# Nanobody swaps against chloroplastic 30S ribosomal protein 3

The target is the chloroplastic 30S ribosomal protein 3 from Cyanidiaceae.

Target sequence: MKLKLKTVSSAHLLAIAVDQMLTATVFMPVTCYYFWPRTDAWNLLKTELESKVWIPISQRKQLLDEATHVINHWQNHAFLLVITGFLCYSS

Starting nanobody, numbered sequentially along the chain: QVQLQESGGGLVQAGGSLRLSCAASGSTDSILYMGWYRQAPGKQRELVAAINSFGNTKYANSVKGRFTISRDNAANTVYLQMNSLKPEDTAVYYCNVAEALDFFSSIDYWGQGTQVTVSS

Backbone model:
Amino acid sequence: MKLKLKTVSSAHLLAIAVDQMLTATVFMPVTCYYFWPRTDAWNLLKTELESKVWIPISQRKQLLDEATHVINHWQNHAFLLVITGFLCYSS
Amino acid sequence: QVQLQESGGGLVQAGGSLRLSCAASGSTDSILYMGWYRQAPGKQRELVAAINSFGNTKYANSVKGRFTISRDNAANTVYLQMNSLKPEDTAVYYCNVAEALDFFSSIDYWGQGTQVTVSS
Repeated sequence: MKLKLKTVSSAHLLAIAVDQMLTATVFMPVTCYYFWPRTDAWNLLKTELESKVWIPISQRKQLLDEATHVINHWQNHAFLLVITGFLCYSS
Repeated sequence: QVQLQESGGGLVQAGGSLRLSCAASGSTDSILYMGWYRQAPGKQRELVAAINSFGNTKYANSVKGRFTISRDNAANTVYLQMNSLKPEDTAVYYCNVAEALDFFSSIDYWGQGTQVTVSS
């Protein structure tokens, strides 16, 4: 079973979801998208992943650790770019 | 909607200190950053300091080392500690809150402004 973090971002908003990769080109949604900077986004993503008991604990930890890295990177780069008047999108 | 309440301005002698505060209320669940801008007579409004919800900060070069921005996330309140004040810091200080709307836009909310006057 191969779970992947799906991310879309701009200087204003970060969206994160988890998909299951069924084939190289076919993905099935596992979670909804959650949006930063909303204050409830982290807890909602974490709670939804925890509710899916078929996900091994080690794989859930890896996904949440990866999400933490993405969120921290986005927060630093988006804030700096907006404040300096330079906008950049990543995905 | 976000409503802002500012406090803490006033008159102070050069070398003195003031602390500004700004409390945000209303729909505060998608705030990108909070901060302070200032505008002196006949000048453009300029960034003084900004802070995001993770504590990352940005300061104008003219205030680095003298001003400190901080945030109480539970109260949605931002503070500006202004030390070693100079006459050139005299301005109206405006609280600013940016709310994320979508991938391409945000909206800025502004306080009414508080006067800071530094006498020599």

Nothing here is measured: every structure and binding effect is a computed prediction.

## The Phe79 helix and Arg38 loop of the target

Step 1 combines three binder swaps: Ser30 to Gly in CDR1, with Phe54 to Tyr and Thr57 to Ala in CDR2. Incorporating them is predicted to reduce affinity. Originally, Phe54 rests on the target's Ile71 and Gln75, while Ser30 and Thr57 only graze the surface. The variant has no reliable pose, so the loss cannot be traced to any one swap. The starting design stays as the template, the best design so far, on which each new step builds.

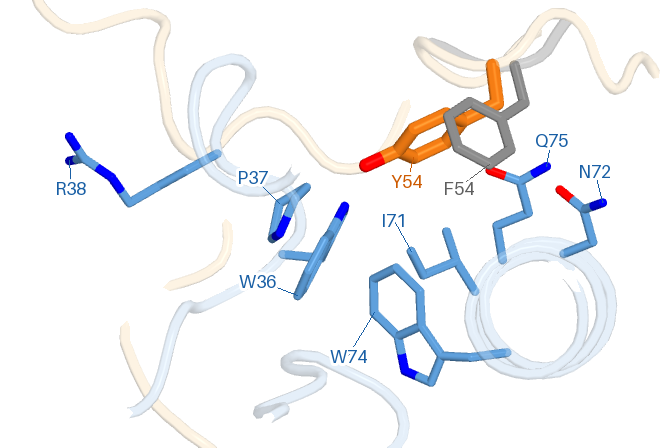
Phe54 to Tyr near target Ile71, Trp74 and Gln75, with the old side chain gray, the new one orange and target residues blue. The close-ups each come from a single predicted structure, whose polar contacts are dashed; the discussion ignores those that don't recur across predictions.

Step 2 swaps Ile51 to His in CDR2. Once this is made, the modelled interaction is undermined. Ile51 only brushes the target's Phe79, and the variant cannot be placed with confidence, so contacts do not explain the loss. This position usually faces into a nanobody's own fold, where a polar ring could disturb the support for CDR2. Ile51 stays.

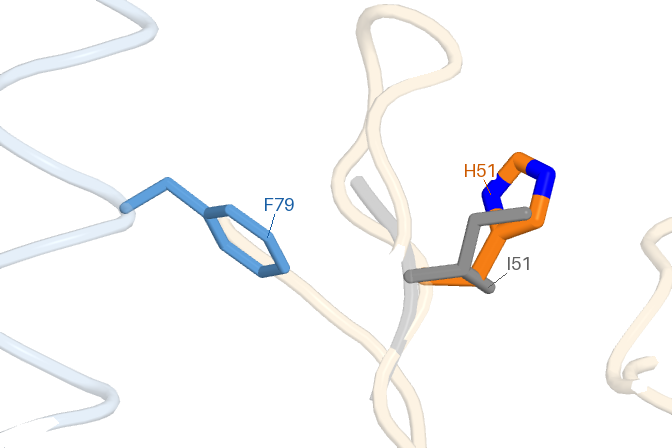
Ile51 to His beside target Phe79.

Step 3 swaps Ser30 to Leu in CDR1. This variant's predicted binding parallels the template's. Serine skims the target's Pro37 and Arg38, whereas the longer leucine lies against Arg38. Binder Phe54 also picks up target Trp74, and binder Ala100 trades Pro37 for His12 and Leu13 on the target. However, binder Asp29 loses its backbone hydrogen bond to target Thr39, and binder Leu32 leaves Trp74. Gains and losses seem to cancel, and the swap is not kept.

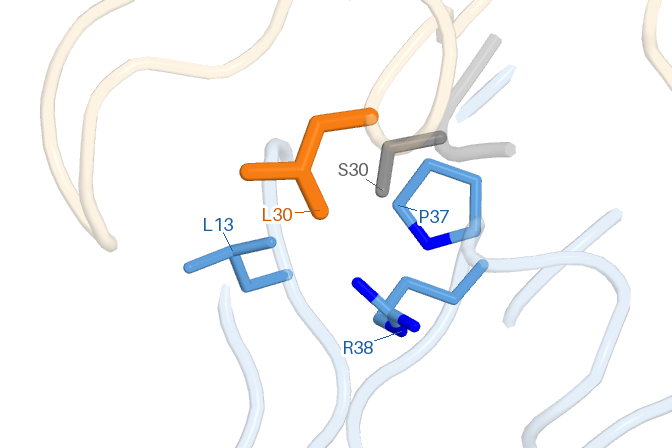
Ser30 to Leu with target Leu13, Pro37 and Arg38.

Step 4 swaps Asn56 to Leu in CDR2, plus Ala98 to Arg and Asp108 to Asn in CDR3: predicted binding improves over the template. Leu56 gives up a hydrogen bond to target Asn76, but sits against both that residue and Phe79, whose ring suits a nonpolar neighbour. Arg98 reaches target Val82, where alanine has no steady contact. Position 108 has no lasting contact either way, though the two CDR3 swaps make the binder more positive. No swap can be credited alone, and all three enter the template.

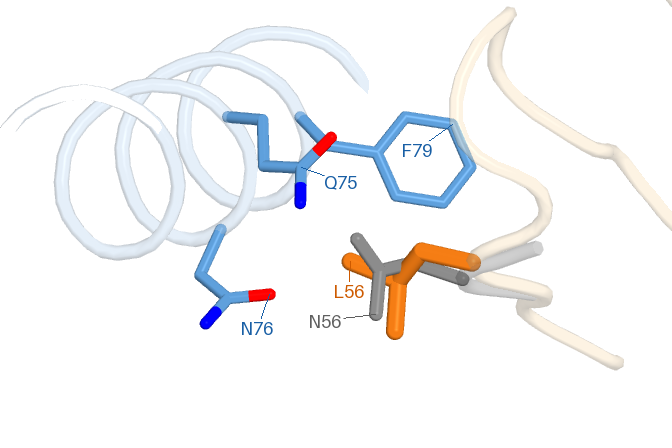
Asn56 to Leu with target Gln75, Asn76 and Phe79.

## CDR3 and the surface around target Leu13

Step 5 swaps the binder's Asp102 to Asn. The predicted consequence is preserved binding. Both side chains make only glancing contact with the target's His12 and Leu13. Asparagine keeps the size and polarity of aspartate, so the negative charge itself appears to matter little. The template keeps Asp102.

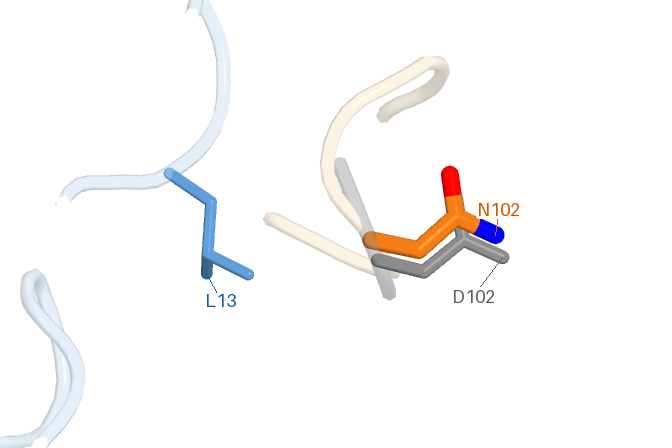
Asp102 to Asn near target Leu13.

Step 6 swaps the binder's Phe103 to Gln. With it in place, predicted binding is much weaker than for the template. Phe103 nestles among the target's Val8, Ser9, Ser10, Leu13 and Phe35, with a backbone hydrogen bond to Ser10. The variant has no dependable pose. A flexible, polar amide is probably a poor filler for this largely hydrophobic patch, and the swap is dropped.

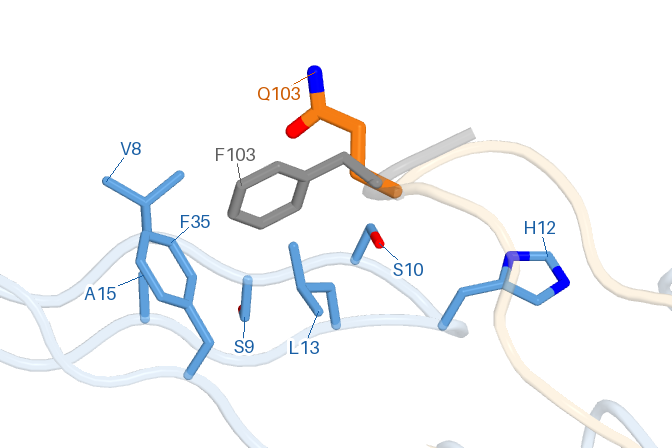
Phe103 to Gln among target Val8, Ser10, Leu13 and Phe35.

Step 7 swaps the same Phe103 to Leu. Incorporating it is not expected to alter affinity appreciably. Leucine retains the target's Val8, Ser9 and Leu13 and the backbone bond to Ser10, while losing the packing against Ser10 and Phe35. Taken with glutamine, this suggests that hydrophobic bulk matters more here than aromaticity. Phe103 remains in the template.

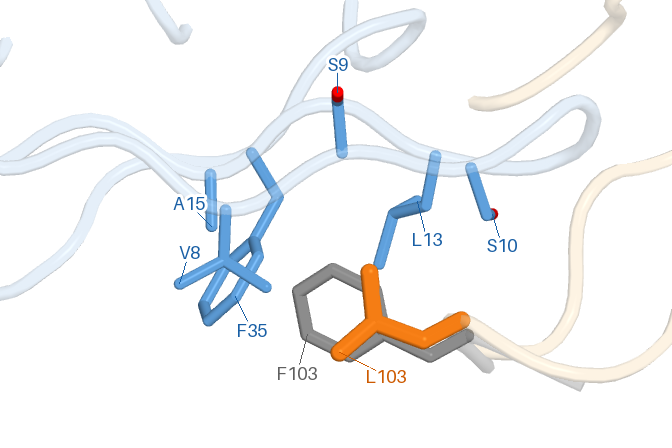
Phe103 to Leu with target Val8, Ser9, Leu13 and Phe35.

Step 8 swaps the binder's Asp102 to Ile. Once it is made, the predicted interaction is severely undermined. Aspartate hardly meets the target's His12 and Leu13, yet the variant has no trustworthy pose, so direct contacts offer little explanation. Since asparagine is tolerated, the loop may need a compact polar residue here, and a greasy, beta-branched one may distort it next to Phe103. Asp102 stays.

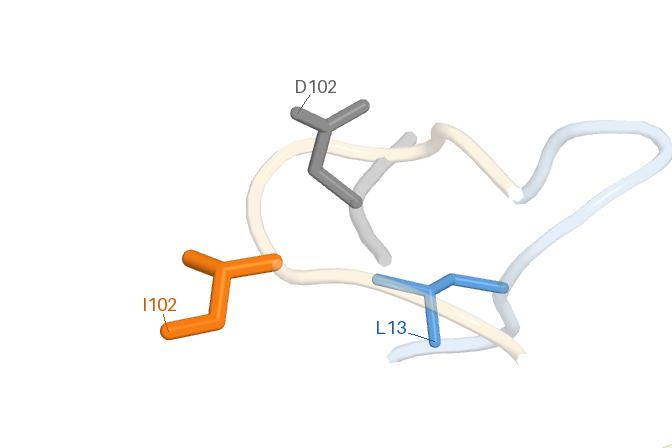
Asp102 to Ile near target Leu13, with the variant laid onto the template's pose.

## CDR1 and CDR2 along the target helix

Step 9 swaps the binder's Tyr33 to Asn in CDR1. This variant's predicted binding outperforms the template's. Tyrosine spans the target's Phe79, Val82 and Ile83, while asparagine touches only Phe79. A smaller footprint does not itself explain a gain. One possibility is that the large ring crowds the helix and a shorter side chain lets its neighbours settle better. Asn33 joins the template.

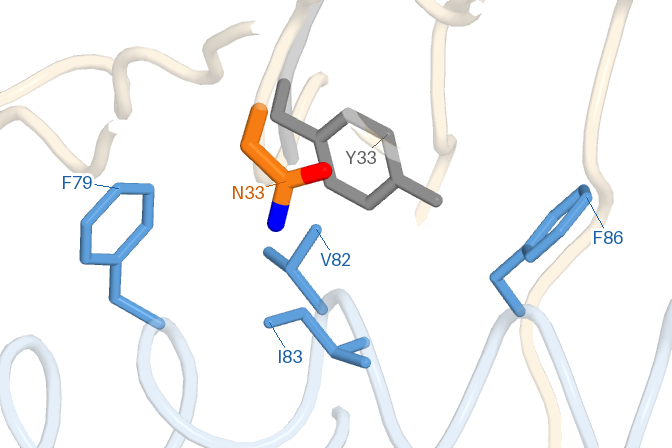
Tyr33 to Asn facing target Phe79, Val82, Ile83 and Phe86.

Step 10 swaps Phe54 to Asn in CDR2: computed binding improves over the template. The ring lies across the target's Ile71, Trp74 and Gln75, whereas asparagine keeps Gln75 and hydrogen bonds to target Asn76. Binder Asn52 exchanges its earlier bond with Gln75 for bonds to that residue's backbone and to Asn76. Binder Leu56 gains target Leu80, though framework Tyr37 loses target Phe86. Amides both donate and accept hydrogen bonds, which plausibly suits this polar part of the helix. Asn54 is carried forward.

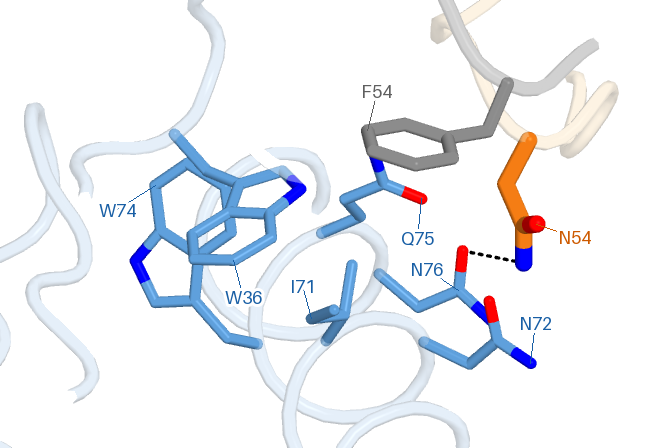
Phe54 to Asn with target Ile71, Trp74, Gln75 and Asn76.

Step 11 swaps Leu32 to Ile in CDR1. The predicted consequence is greatly weakened binding. Leucine fits against the target's His12, Pro37 and Trp74, bridging three separate stretches of chain. Isoleucine only grazes His12 and Pro37 and loses Trp74. The two are isomers, so shape is the likely cause: branching next to the backbone leaves less bulk at the tip. Leu32 stays.

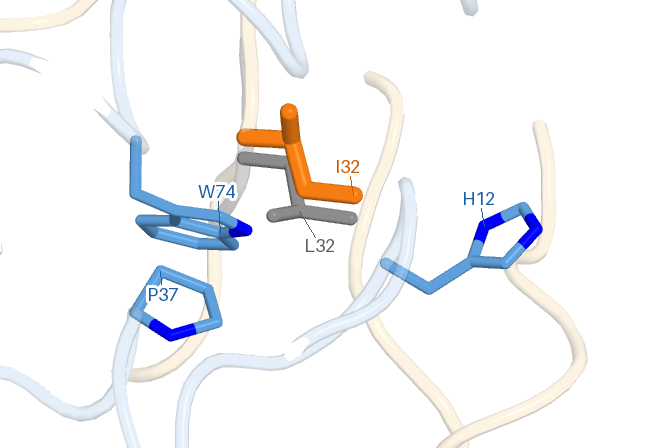
Leu32 to Ile with target His12, Pro37 and Trp74.

## Contacts across the three binder loops

Step 12 swaps the binder's Asn33 to Thr, Asn54 to Asp and Phe103 to Tyr. With these in place, predicted binding is far weaker than for the template. No convincing pose emerges. Threonine brings a branch beside target Phe79, aspartate removes a hydrogen bond donor near target Asn76, and tyrosine adds a hydroxyl at the patch around target Leu13 and Phe35. Any of these could contribute, and none is kept.

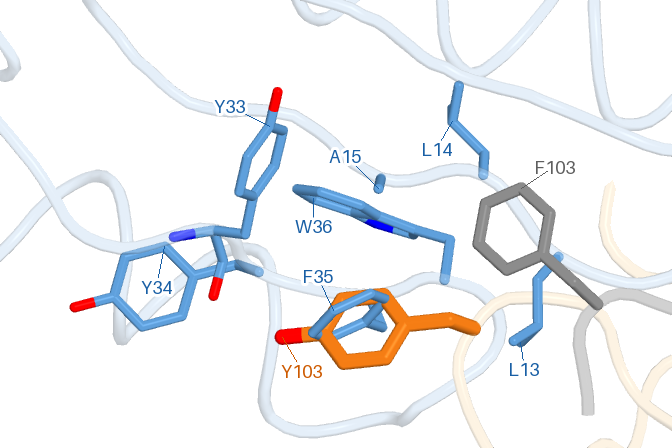
Phe103 to Tyr near target Leu13, Ala15 and Phe35, overlaid on the template's pose.

Step 13 swaps the binder's Ser30 to Asp, Ala50 to Arg and Ala100 to Ile. Incorporating them is predicted to reduce affinity sharply. In the template, Ser30 is peripheral, Ala50 sits against target Phe79 and Ile83, and Ala100 meets target Leu13 and Pro37. Where a methyl group already reaches the target, a larger side chain may not fit. That remains a guess, since the swaps come together and the variant's placement is uncertain. The template is unchanged.

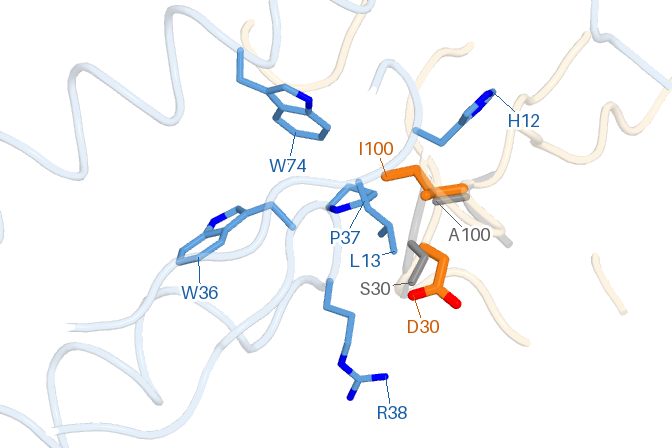
Ala100 to Ile and Ser30 to Asp near target Leu13, Pro37 and Arg38, overlaid on the template's pose.

Step 14 swaps the binder's Asp29 to Thr, Asn54 to Ser and Arg98 to Ile. Once they are made, the modelled interaction is badly undermined. Asp29 forms a salt bridge with target Arg38, which neutral threonine cannot reproduce. The shorter serine may miss the bond to target Asn76, and isoleucine may not reach target Val82. Without a credible pose or single swaps, these effects cannot be separated. All three are discarded.

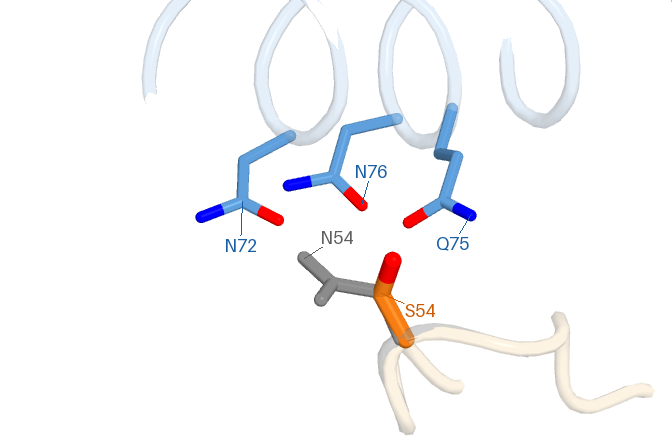
Asn54 to Ser near target Asn72, Gln75 and Asn76, overlaid on the template's pose.

Step 15 swaps Asn52 to Phe in CDR2. This variant's predicted binding falls far below the template's. The ring contacts the target's Trp74, Gln75, Ala78 and Phe79, but cannot make asparagine's hydrogen bonds to the Gln75 backbone and Asn76. The pose shifts: binder Tyr37 regains target Phe86, while binder Ala50, Asn54 and Leu56 lose their links to target Ile83, Asn76 and Leu80, respectively. Asn52 seems to hold CDR2 in register, and it stays.

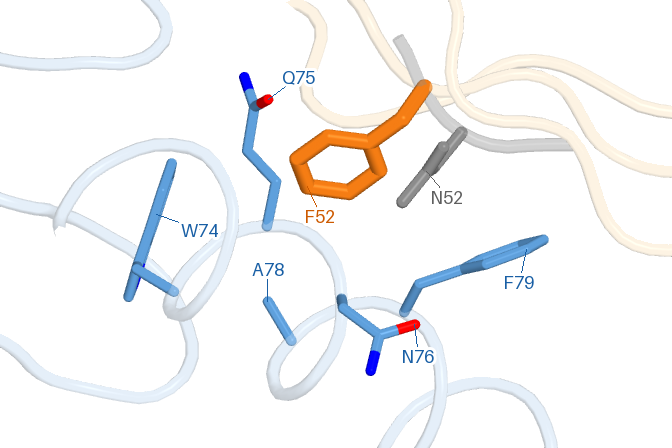
Asn52 to Phe with target Trp74, Gln75, Asn76, Ala78 and Phe79.

Step 16 swaps Phe103 to Ile in CDR3: predicted binding deteriorates versus the template. Isoleucine keeps the target's Val8, Ser9 and Leu13 and the backbone bond to Ser10, but loses Ala15 and Phe35. Leucine holds the same partners without penalty on an earlier template, so lost contacts alone may not explain this. Beta branching might fit the patch or the loop less well. Phe103 stays.

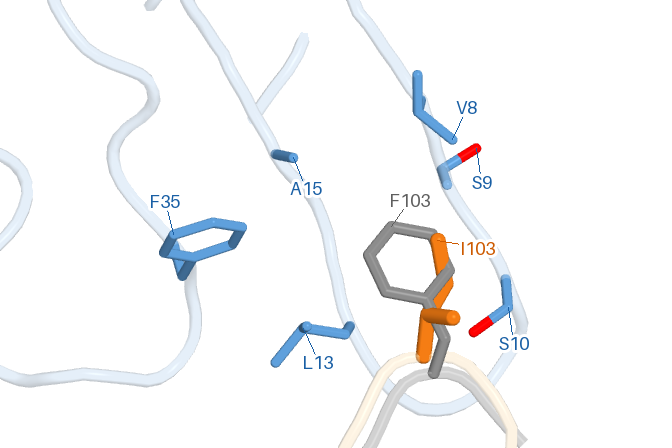
Phe103 to Ile with target Val8, Leu13, Ala15 and Phe35.

## The whole interface

The best design carries Tyr33 to Asn, Phe54 to Asn, Asn56 to Leu, Ala98 to Arg and Asp108 to Asn. Its predicted binding is far better than the starting design's, with moderate confidence in the modelled interface.

Final sequence: QVQLQESGGGLVQAGGSLRLSCAASGSTDSILNMGWYRQAPGKQRELVAAINSNGLTKYANSVKGRFTISRDNAANTVYLQMNSLKPEDTAVYYCNVREALDFFSSINYWGQGTQVTVSS

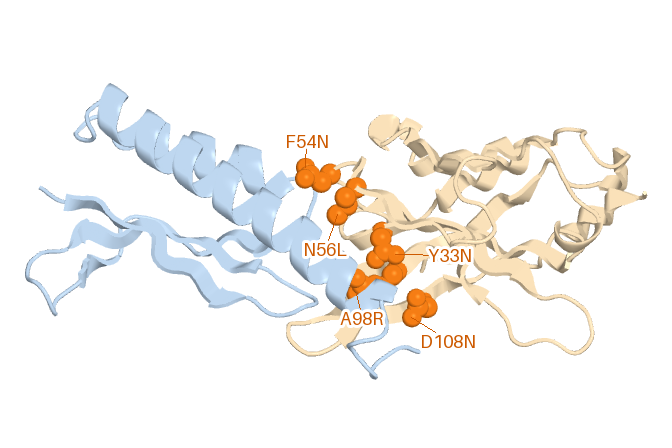
The final complex, with the target pale blue, the binder pale orange and side chains that differ from the start as orange spheres.

Along the target helix, the predictions favor asparagines at binder positions 52 and 54, hydrogen bonding around target Gln75 and Asn76, and asparagine over tyrosine at binder position 33. Binder Ala50, Leu56, Lys58 and Arg98 cover the hydrophobic stretch from target Phe79 to Ile83, although Leu56 and Arg98 are supported only as a package with Asn108.

Elsewhere on the binder, they favor leucine at 32, phenylalanine or leucine at 103, and aspartate or asparagine at 102. Keeping Asp29 opposite target Arg38, and small residues at 50 and 100, looks prudent but rests on combined swaps. The choices to avoid, by these predictions, are isoleucine at 32, 102 or 103, glutamine at 103, histidine at 51 and phenylalanine at 52.